The target is a DUF2283 domain-containing protein from Methanobacteriaceae, possibly a single domain of it. Its site spans strands and loops that mix acidic side chains with hydrophobic ones. The binder is a nanobody, and both chains are numbered sequentially, without an antibody numbering scheme.

Target sequence: MKNQFQLRKDYDLESDVLWLSIEDDYNYRESIGIGNVILDFDENCIPVAVEILDASKVLNLSKDSLKKDFNVKMDIYVDEDLIAIHAQFAFPNKKQIPVEKDFKTVNDINIPSREVGMVIGEF

Starting nanobody: QVQLVESGGGLVQVGGSLRLSCVVSGSTPSNNRMGWYRQAPGKRREMVADIDSSGSTIYAGSVKGRFTISRDNAKKTSYLQMNNVKPEDTGVYYCRLVTGKVYWGQGTQVTVSS

Predicted complex (target, then binder):
Amino acid sequence: MKNQFQLRKDYDLESDVLWLSIEDDYNYRESIGIGNVILDFDENCIPVAVEILDASKVLNLSKDSLKKDFNVKMDIYVDEDLIAIHAQFAFPNKKQIPVEKDFKTVNDINIPSREVGMVIGEF
Amino acid sequence: QVQLVESGGGLVQVGGSLRLSCVVSGSTPSNNRMGWYRQAPGKRREMVADIDSSGSTIYAGSVKGRFTISRDNAKKTSYLQMNNVKPEDTGVYYCRLVTGKVYWGQGTQVTVSS
């Protein structure tokens, strides 16, 4: 199985909710919450979407930046004890260091061990 | 076992009002968030409103000023007051509970007619 998926983005500026999902259709099964971040899994326990509430505050990015084009790379790691997301946000038309965020929680929903990448654009 | 049961859906005329309720059964942490999402046929679900355990609220732009989310912690219930409804509010409304784990209700249909 390939460990990387292409994502699409939807950002609602008024609610400040960022939605990132794989481009293909999927059958939702289950989610886990990590603070303001909700990670969705499909019927095969593959990560397929991330919802970020209060996204500008959580990511320390302006709402205008989130509304415009950006690249994102998310590495999702699951083992017996842990579910972790490492996210990098980059703005291709700006000379700045990528914004990095980490989210982690205990694996109390028994998702099988795996490592998955999710991207918009190039890193 | 945690279960969420929505009620209050149905037919409502444009400009009218409707109140949805979501009752949580089972044992849950008091520090949680409750939300309402909706889905029209052929579209992905969308967030309508969210309320955390402190009472802080988030609304989609399409419903701000018309809908109000509230919660009654003693009854383990969230409410969505829908005022001045529009045809685009038609869809299946789902409640959501986030505790670390995420739970969904079965959905309740809301249909706005002219």

Every structure and outcome here is a computed prediction, and none is a laboratory measurement. Each step makes mutations in the binder and compares the variant with the reference, the best design so far.

## Step 1

If we swap Arg33 to Glu, Ile58 to Leu and Gly100 to Asn, does the binder hold on any differently?

Result: Yes, its predicted hold is far weaker. In the reference, Arg33 (CDR1) rests on target Leu53, Ile58 (CDR2) meets target Ser15, and Gly100 (CDR3) forms a backbone hydrogen bond with target Gly33. The variant has no reliable placement, so its contacts are unknown.

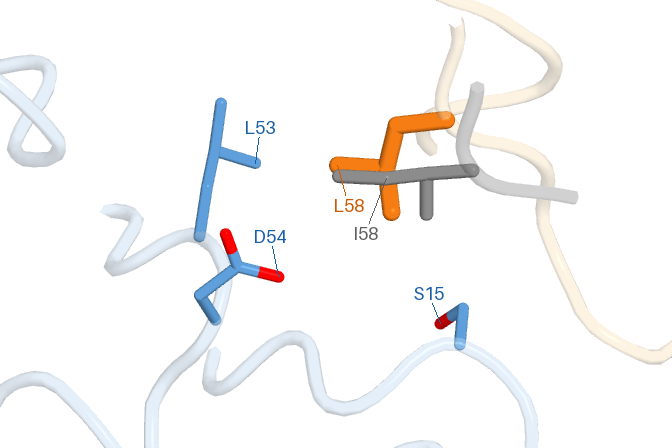
Ile58 to Leu near target Ser15, Leu53 and Asp54, with the old side chain gray, the new one orange and target residues blue. The close-ups each come from a single predicted structure, whose polar contacts are dashed; the text counts only contacts that most of the models share.

## Step 2

Do Arg33 to Phe and Tyr59 to Phe do anything to binding?

Result: Yes, they greatly weaken predicted binding. Phe could in principle cover target Leu53, but lacks arginine's charge. Tyr59, in CDR2, only grazes target Glu14 and Ser15. No dependable pose emerges to separate the effects.

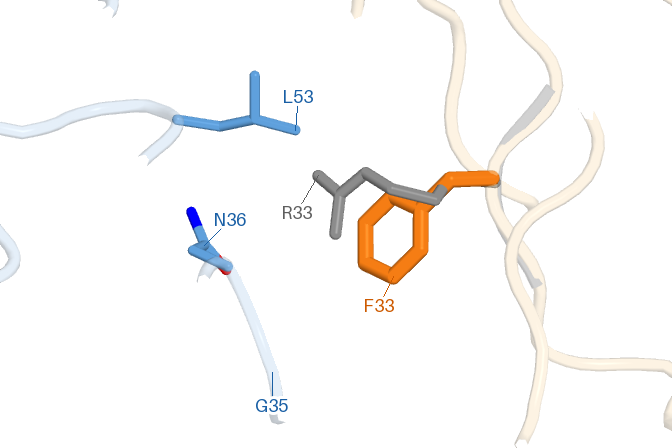
Arg33 to Phe, laid onto the reference pose, near target Gly35, Asn36 and Leu53.

## Step 3

Do Ile58 to Arg and Val102 to Arg make the binder stickier?

Result: No, it is predicted to be less sticky. Val102, in CDR3, lies against target Ser31 and Ile32, where a long charged chain may fit poorly. The variant's position is uncertain.

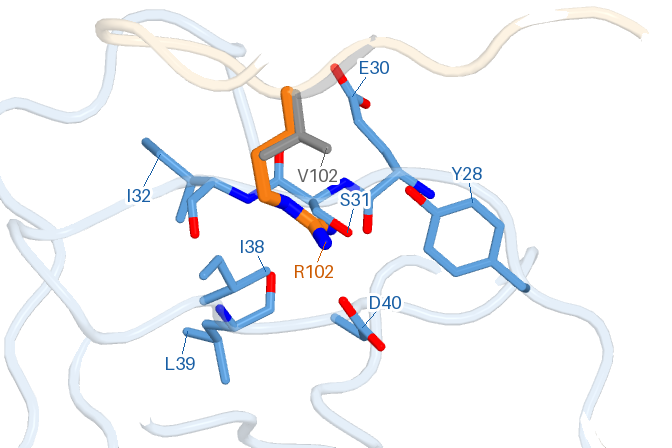
Val102 to Arg, laid onto the reference pose, near target Ser31, Ile32 and Ile38.

## Step 4

Is the variant with Arg33 to Asp and Tyr59 to Ile a stronger binder?

Result: No, it is modelled as far weaker, with no settled pose. Asp is too short to mimic arginine against target Leu53, and may be repelled by this acidic site.

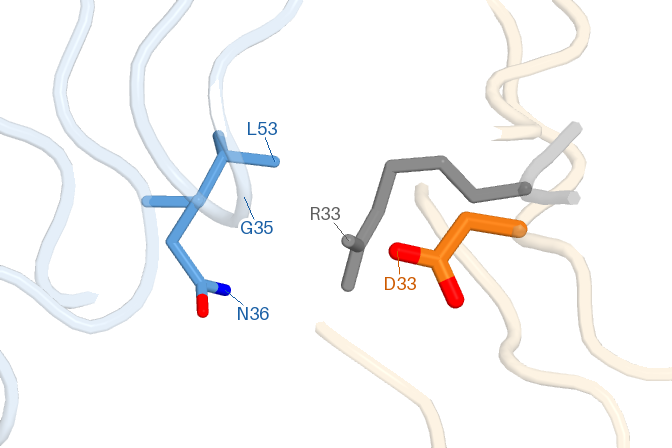
Arg33 to Asp near target Gly35, Asn36 and Leu53.

## Step 5

With Ile58 to Leu and Val102 to Trp, does the grip change?

Result: Yes, the predicted grip is much weaker. Trp may crowd target Ser31 and Ile32, while Leu reshapes the side chain facing target Ser15. The binder cannot be placed well enough to check either idea.

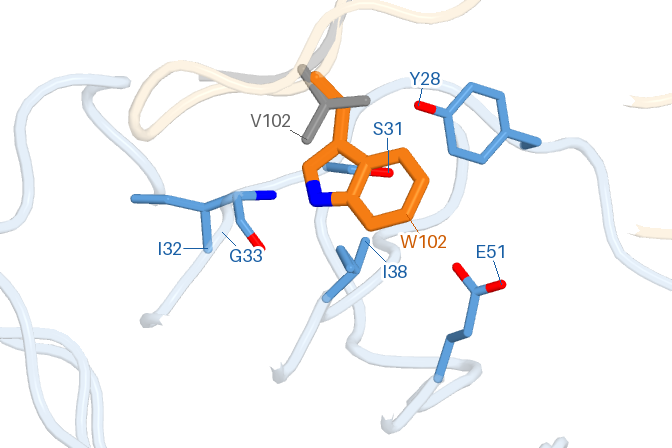
Val102 to Trp, laid onto the reference pose, near target Tyr28, Ser31 and Ile32.

## Step 6

Do Arg33 to Val, Tyr59 to Phe and Gly100 to Arg affect binding?

Result: Yes, predicted binding falls sharply, and the pose is unresolved. Adding arginine at the backbone contact with target Gly33 does not rescue a variant missing the arginine against target Leu53.

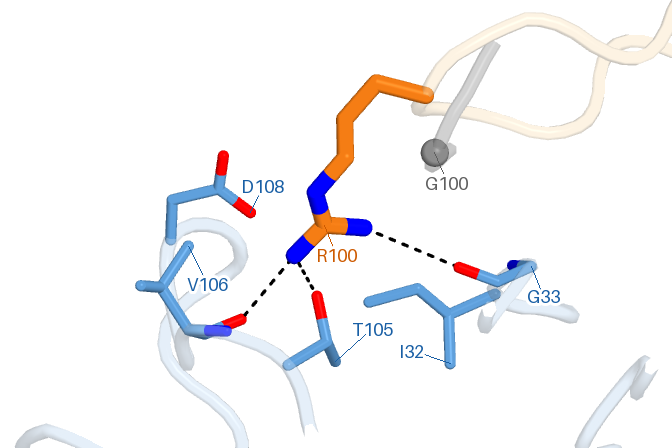
Gly100 to Arg near target Gly33, Thr105 and Asp108.

## Step 7

Is the binder stickier with Ile58 to Leu and Val102 to Ser?

Result: No, it is expected to be far less sticky, with no clear docking position. Ser offers target Ile32 less hydrophobic surface than Val does, though Leu58 could also be responsible.

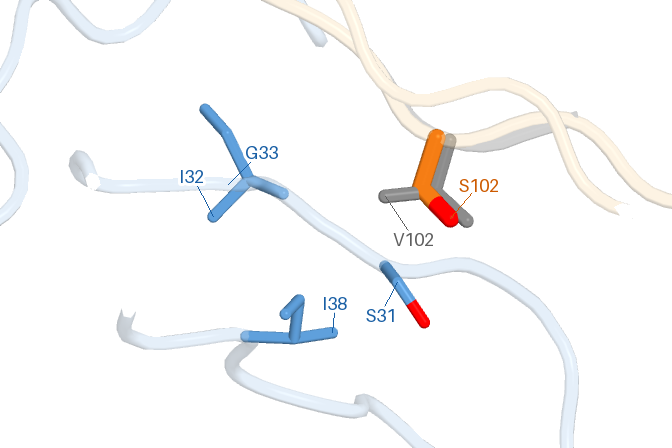
Val102 to Ser, laid onto the reference pose, near target Ser31 and Ile32.

## Step 8

Do Arg33 to Gly and Val102 to Ile give a stronger binder?

Result: No, the prediction is far weaker and the placement unreliable. Gly removes the side chain that met target Leu53, while Ile adds just one carbon beside target Ile32.

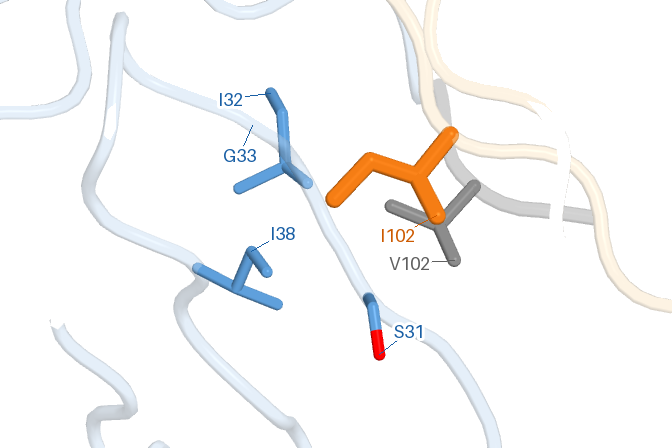
Val102 to Ile near target Ser31, Ile32 and Ile38.

## Step 9

If we swap Asn31 to Asp and Gly100 to Leu, does the hold change?

Result: Yes, the predicted hold improves, and this becomes the reference. Binder position 31, in CDR1, makes no lasting contact either way. Leu100 keeps the backbone bond to target Gly33 and adds packing against target Thr105 and Asp108.

Binder Thr99 and Val102 gain backbone hydrogen bonds to target Gly33 and Ser31, respectively, and binder Val98 meets target Ile38. CDR3 appears better seated along this strand, though neither mutation is tested alone.

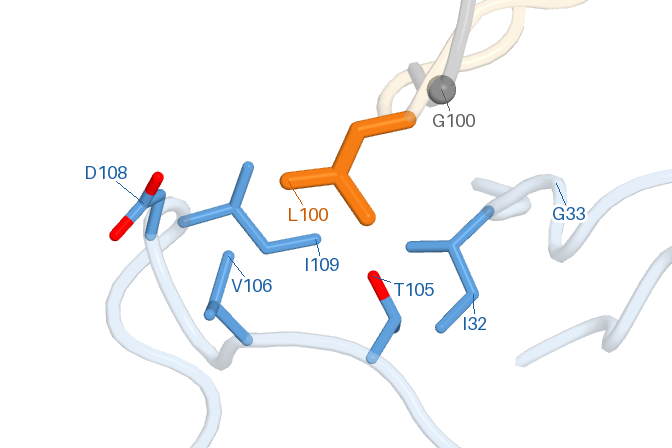
Gly100 to Leu near target Gly33, Thr105 and Asp108.

## Step 10

Do Asp31 to Ser and Leu100 to Gly do anything to binding?

Result: Yes, they weaken predicted binding. Binder Ser31 makes no steady contact. Gly100 keeps its backbone bond but gives up target Thr105 and Asp108, and binder Thr99 loses its bond. Binder Lys101 regains a contact with target Ile109, apparently too little to compensate.

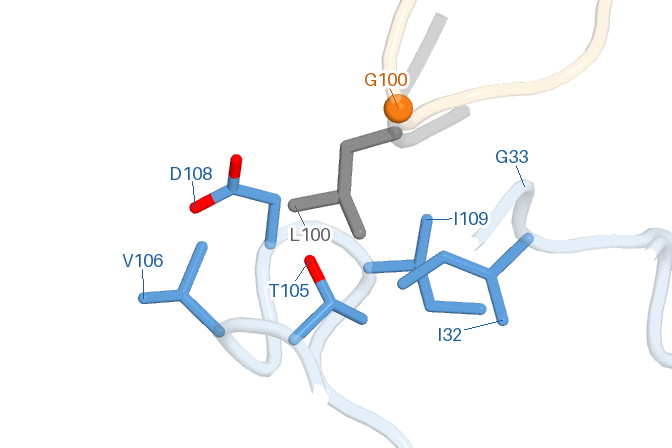
Leu100 to Gly near target Gly33, Thr105 and Asp108.

## Step 11

Do Leu100 to Phe and Val102 to Ile make the binder stickier?

Result: No, it is predicted to be much less sticky, with no trustworthy pose. Both enlarge residues whose backbones bond to the target's Ser31 to Gly33 stretch, possibly disturbing that pairing.

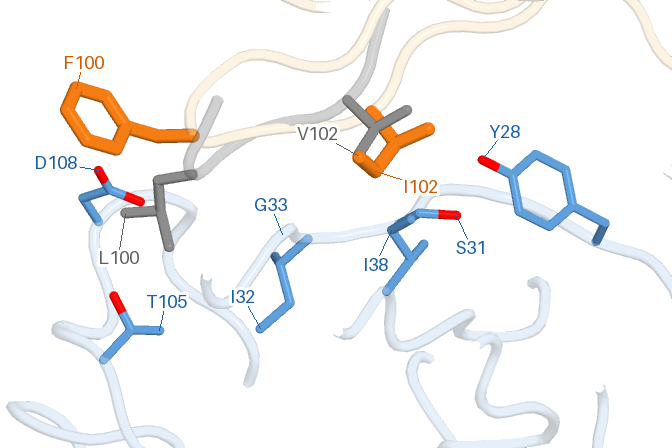
Val102 to Ile and Leu100 to Phe near target Ser31, Ile32, Gly33 and Thr105.

## Step 12

Is the variant with Thr99 to Ile and Val102 to Leu stronger?

Result: No, it is computed to be far weaker and has no definite placement. Both original residues branch next to the backbone, a shape that suits strand pairing with target Ser31 and Gly33. Leu lacks that shape, while Ile keeps it but drops threonine's hydroxyl.

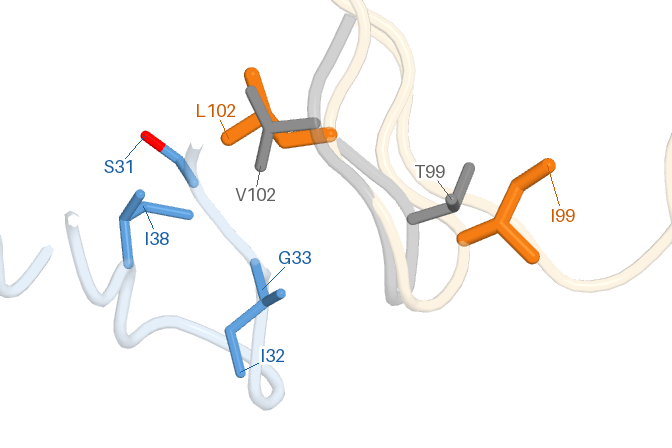
Val102 to Leu and Thr99 to Ile near target Ser31, Ile32 and Gly33.

## Step 13

With Arg33 to Lys, Ile58 to Val and Leu100 to Gln, does the binder hold on differently?

Result: Yes, its predicted hold weakens. Lys33 still reaches target Leu53, suggesting that a long positive chain is tolerated. Val58 loses the reference's contact with target Asp54 and only brushes target Ser15. Gln100 gives up leucine's packing, and the backbone bonds from binder positions 99, 100 and 102 disappear. New framework contacts with target Asp12, Glu14 and Ser15 seem not to offset this.

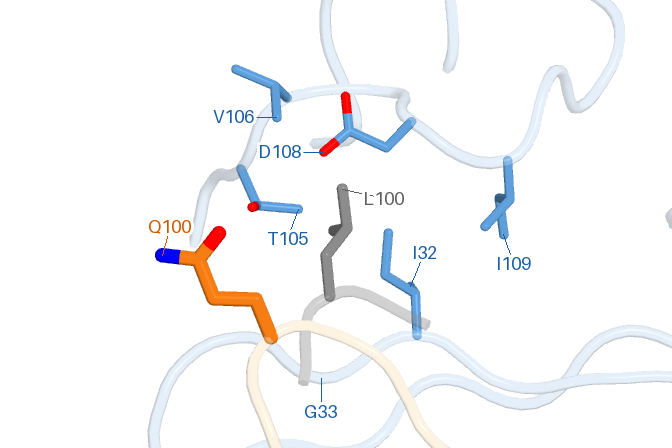
Leu100 to Gln near target Ile32, Gly33 and Thr105.

## Step 14

Do Tyr59 to Arg and Thr99 to Val affect binding at all?

Result: Yes, predicted binding weakens. Arg59 skims target Glu14 and Ser15 as Tyr did, and Val99 keeps the backbone bond to target Gly33. The contacts do not explain the loss.

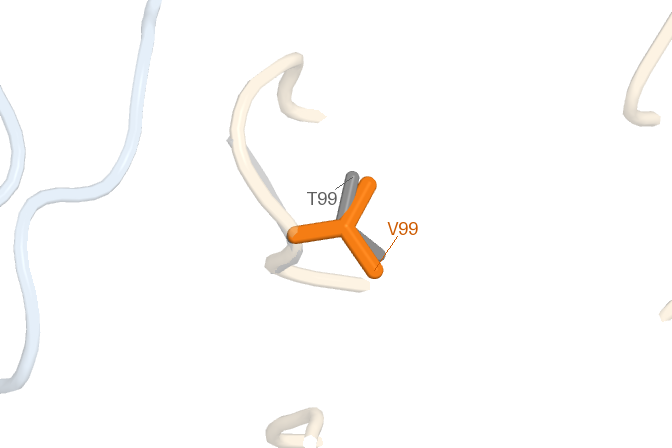
Thr99 to Val, with no target residue close enough to draw.

## Step 15

Is the binder stickier with Asp50 to Asn, Tyr59 to Phe and Leu100 to Phe?

Result: No, it is modelled as far less sticky. The CDR2 residues stay marginal, position 50 near target Leu53 and position 59 near target Glu14 and Ser15. Phe100 spreads further than Leu, adding target Ile32, Val106 and Ile109, while binder Thr99 loses its backbone bond. More contact need not mean a better fit, and the size of the drop is unexplained.

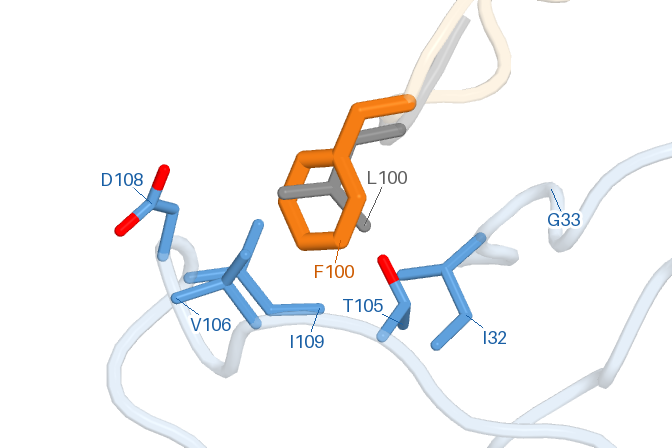
Leu100 to Phe near target Ile32, Thr105, Val106 and Ile109.

## Step 16

Do Ile58 to Leu and Thr99 to Val give a stronger binder?

Result: No, a far weaker one is predicted, with no secure pose. Val99 allowed a pose in step 14, whereas every Leu58 variant has lacked one. Leu may therefore fit poorly where Ile meets target Ser15 and Asp54.

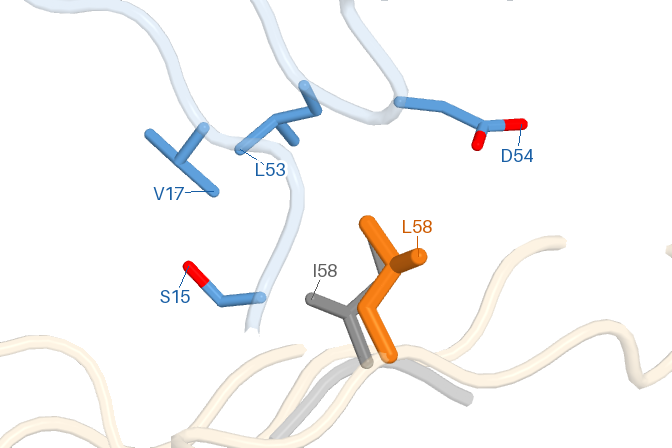
Ile58 to Leu near target Ser15, Val17 and Asp54.

## Step 17

If we swap Thr28 to Val, Ile58 to Lys and Val98 to Leu, does the grip change?

Result: Yes, the predicted grip strengthens, making this the reference. The pose shifts. Lys58 keeps the contact with target Ser15 and forms a salt bridge to target Asp54, as binder Arg33 now does too. Binder Tyr59 gains a backbone bond to target Ser15, and binder Arg45 settles against target Tyr28.

Binder position 28, in CDR1, has no steady contact, and Leu98 only grazes target Ile38, where Val packed. Binder Arg96 loses target Ile38 and its salt bridge to target Glu51, and binder Thr99 loses its backbone bond. Charge pairing at target Asp54 plausibly outweighs these losses, but no mutation is isolated.

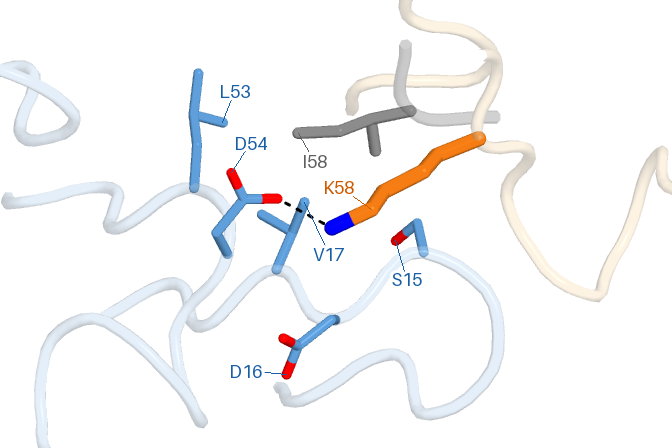
Ile58 to Lys near target Ser15, Asp16 and Asp54.

## Step 18

Do Val28 to Ile and Leu100 to Gly do anything to binding?

Result: Yes, they strengthen predicted binding, and both carry into the new reference. Binder Ile28 has no stable contact. In the shifted pose, Leu100 only brushes target Gly33, so unlike in step 10 there is little packing to lose. Gly100 lightly touches target Gly33 and Ile34, which does not explain the gain.

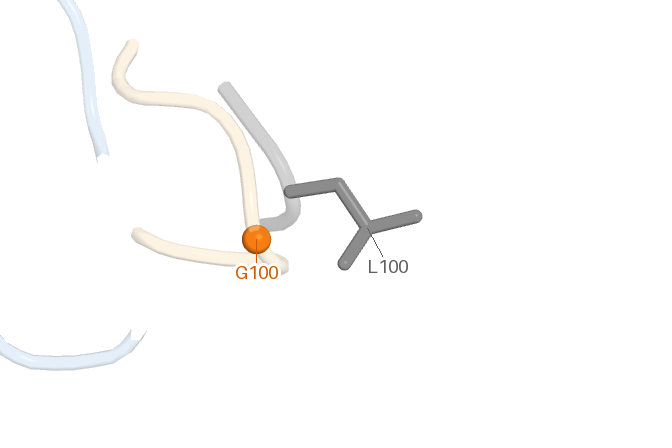
Leu100 to Gly, with no target residue close enough to draw.

## Step 19

Do Leu98 to Met, Gly100 to Ser and Val102 to Ile make the binder stickier?

Result: No, it is predicted to be less sticky. Met98 packs against target Asn36, Ile38 and Leu53, Ser100 stays peripheral, and Ile102 keeps valine's contacts with target Ser31, Ile32, Gly33 and Ile38. Binder Lys101 loses its salt bridge to target Asp108, which may cost more than the added packing returns.

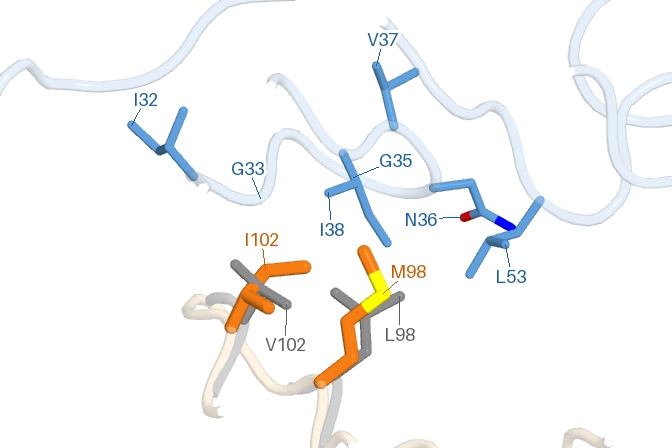
Val102 to Ile and Leu98 to Met near target Ile32, Asn36, Ile38 and Leu53.

## What the target wants

The best design comes from step 18. It has a confidently modelled interface and is predicted to bind far better than the start, from which it differs by Thr28 to Ile, Asn31 to Asp, Ile58 to Lys and Val98 to Leu.

Final nanobody: QVQLVESGGGLVQVGGSLRLSCVVSGSIPSDNRMGWYRQAPGKRREMVADIDSSGSTKYAGSVKGRFTISRDNAKKTSYLQMNNVKPEDTGVYYCRLLTGKVYWGQGTQVTVSS

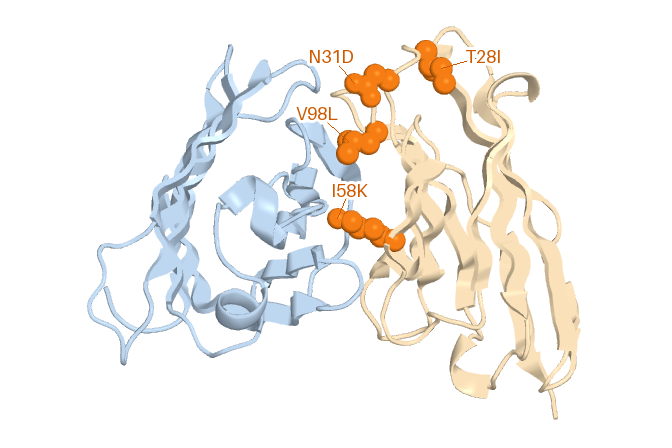
The whole final complex, target pale blue and binder pale orange, with side chains that differ from the start as orange spheres.

The predictions favor long positive side chains facing the target's acids. Binder Arg33 and Lys58 share target Asp54, while binder Arg44, Arg45, Lys64 and Lys101 pair with target Asp10, Asp40, Glu14 and Asp108, respectively. They also favor a compact, branched valine at binder position 102, against target Ser31 to Gly33 and Ile38. Binder Tyr37 and Trp104 add hydrogen bonds to target Glu51 and Ser31, and binder Met47 covers target Val17.

The best residue at binder position 100 appears to depend on the pose, and glycine serves in the final one. Since mutations always came in groups, the cautions are inferences: avoid removing the positive charge at binder position 33, placing Leu at 58 or Phe at 100, and replacing Tyr59 or Val102.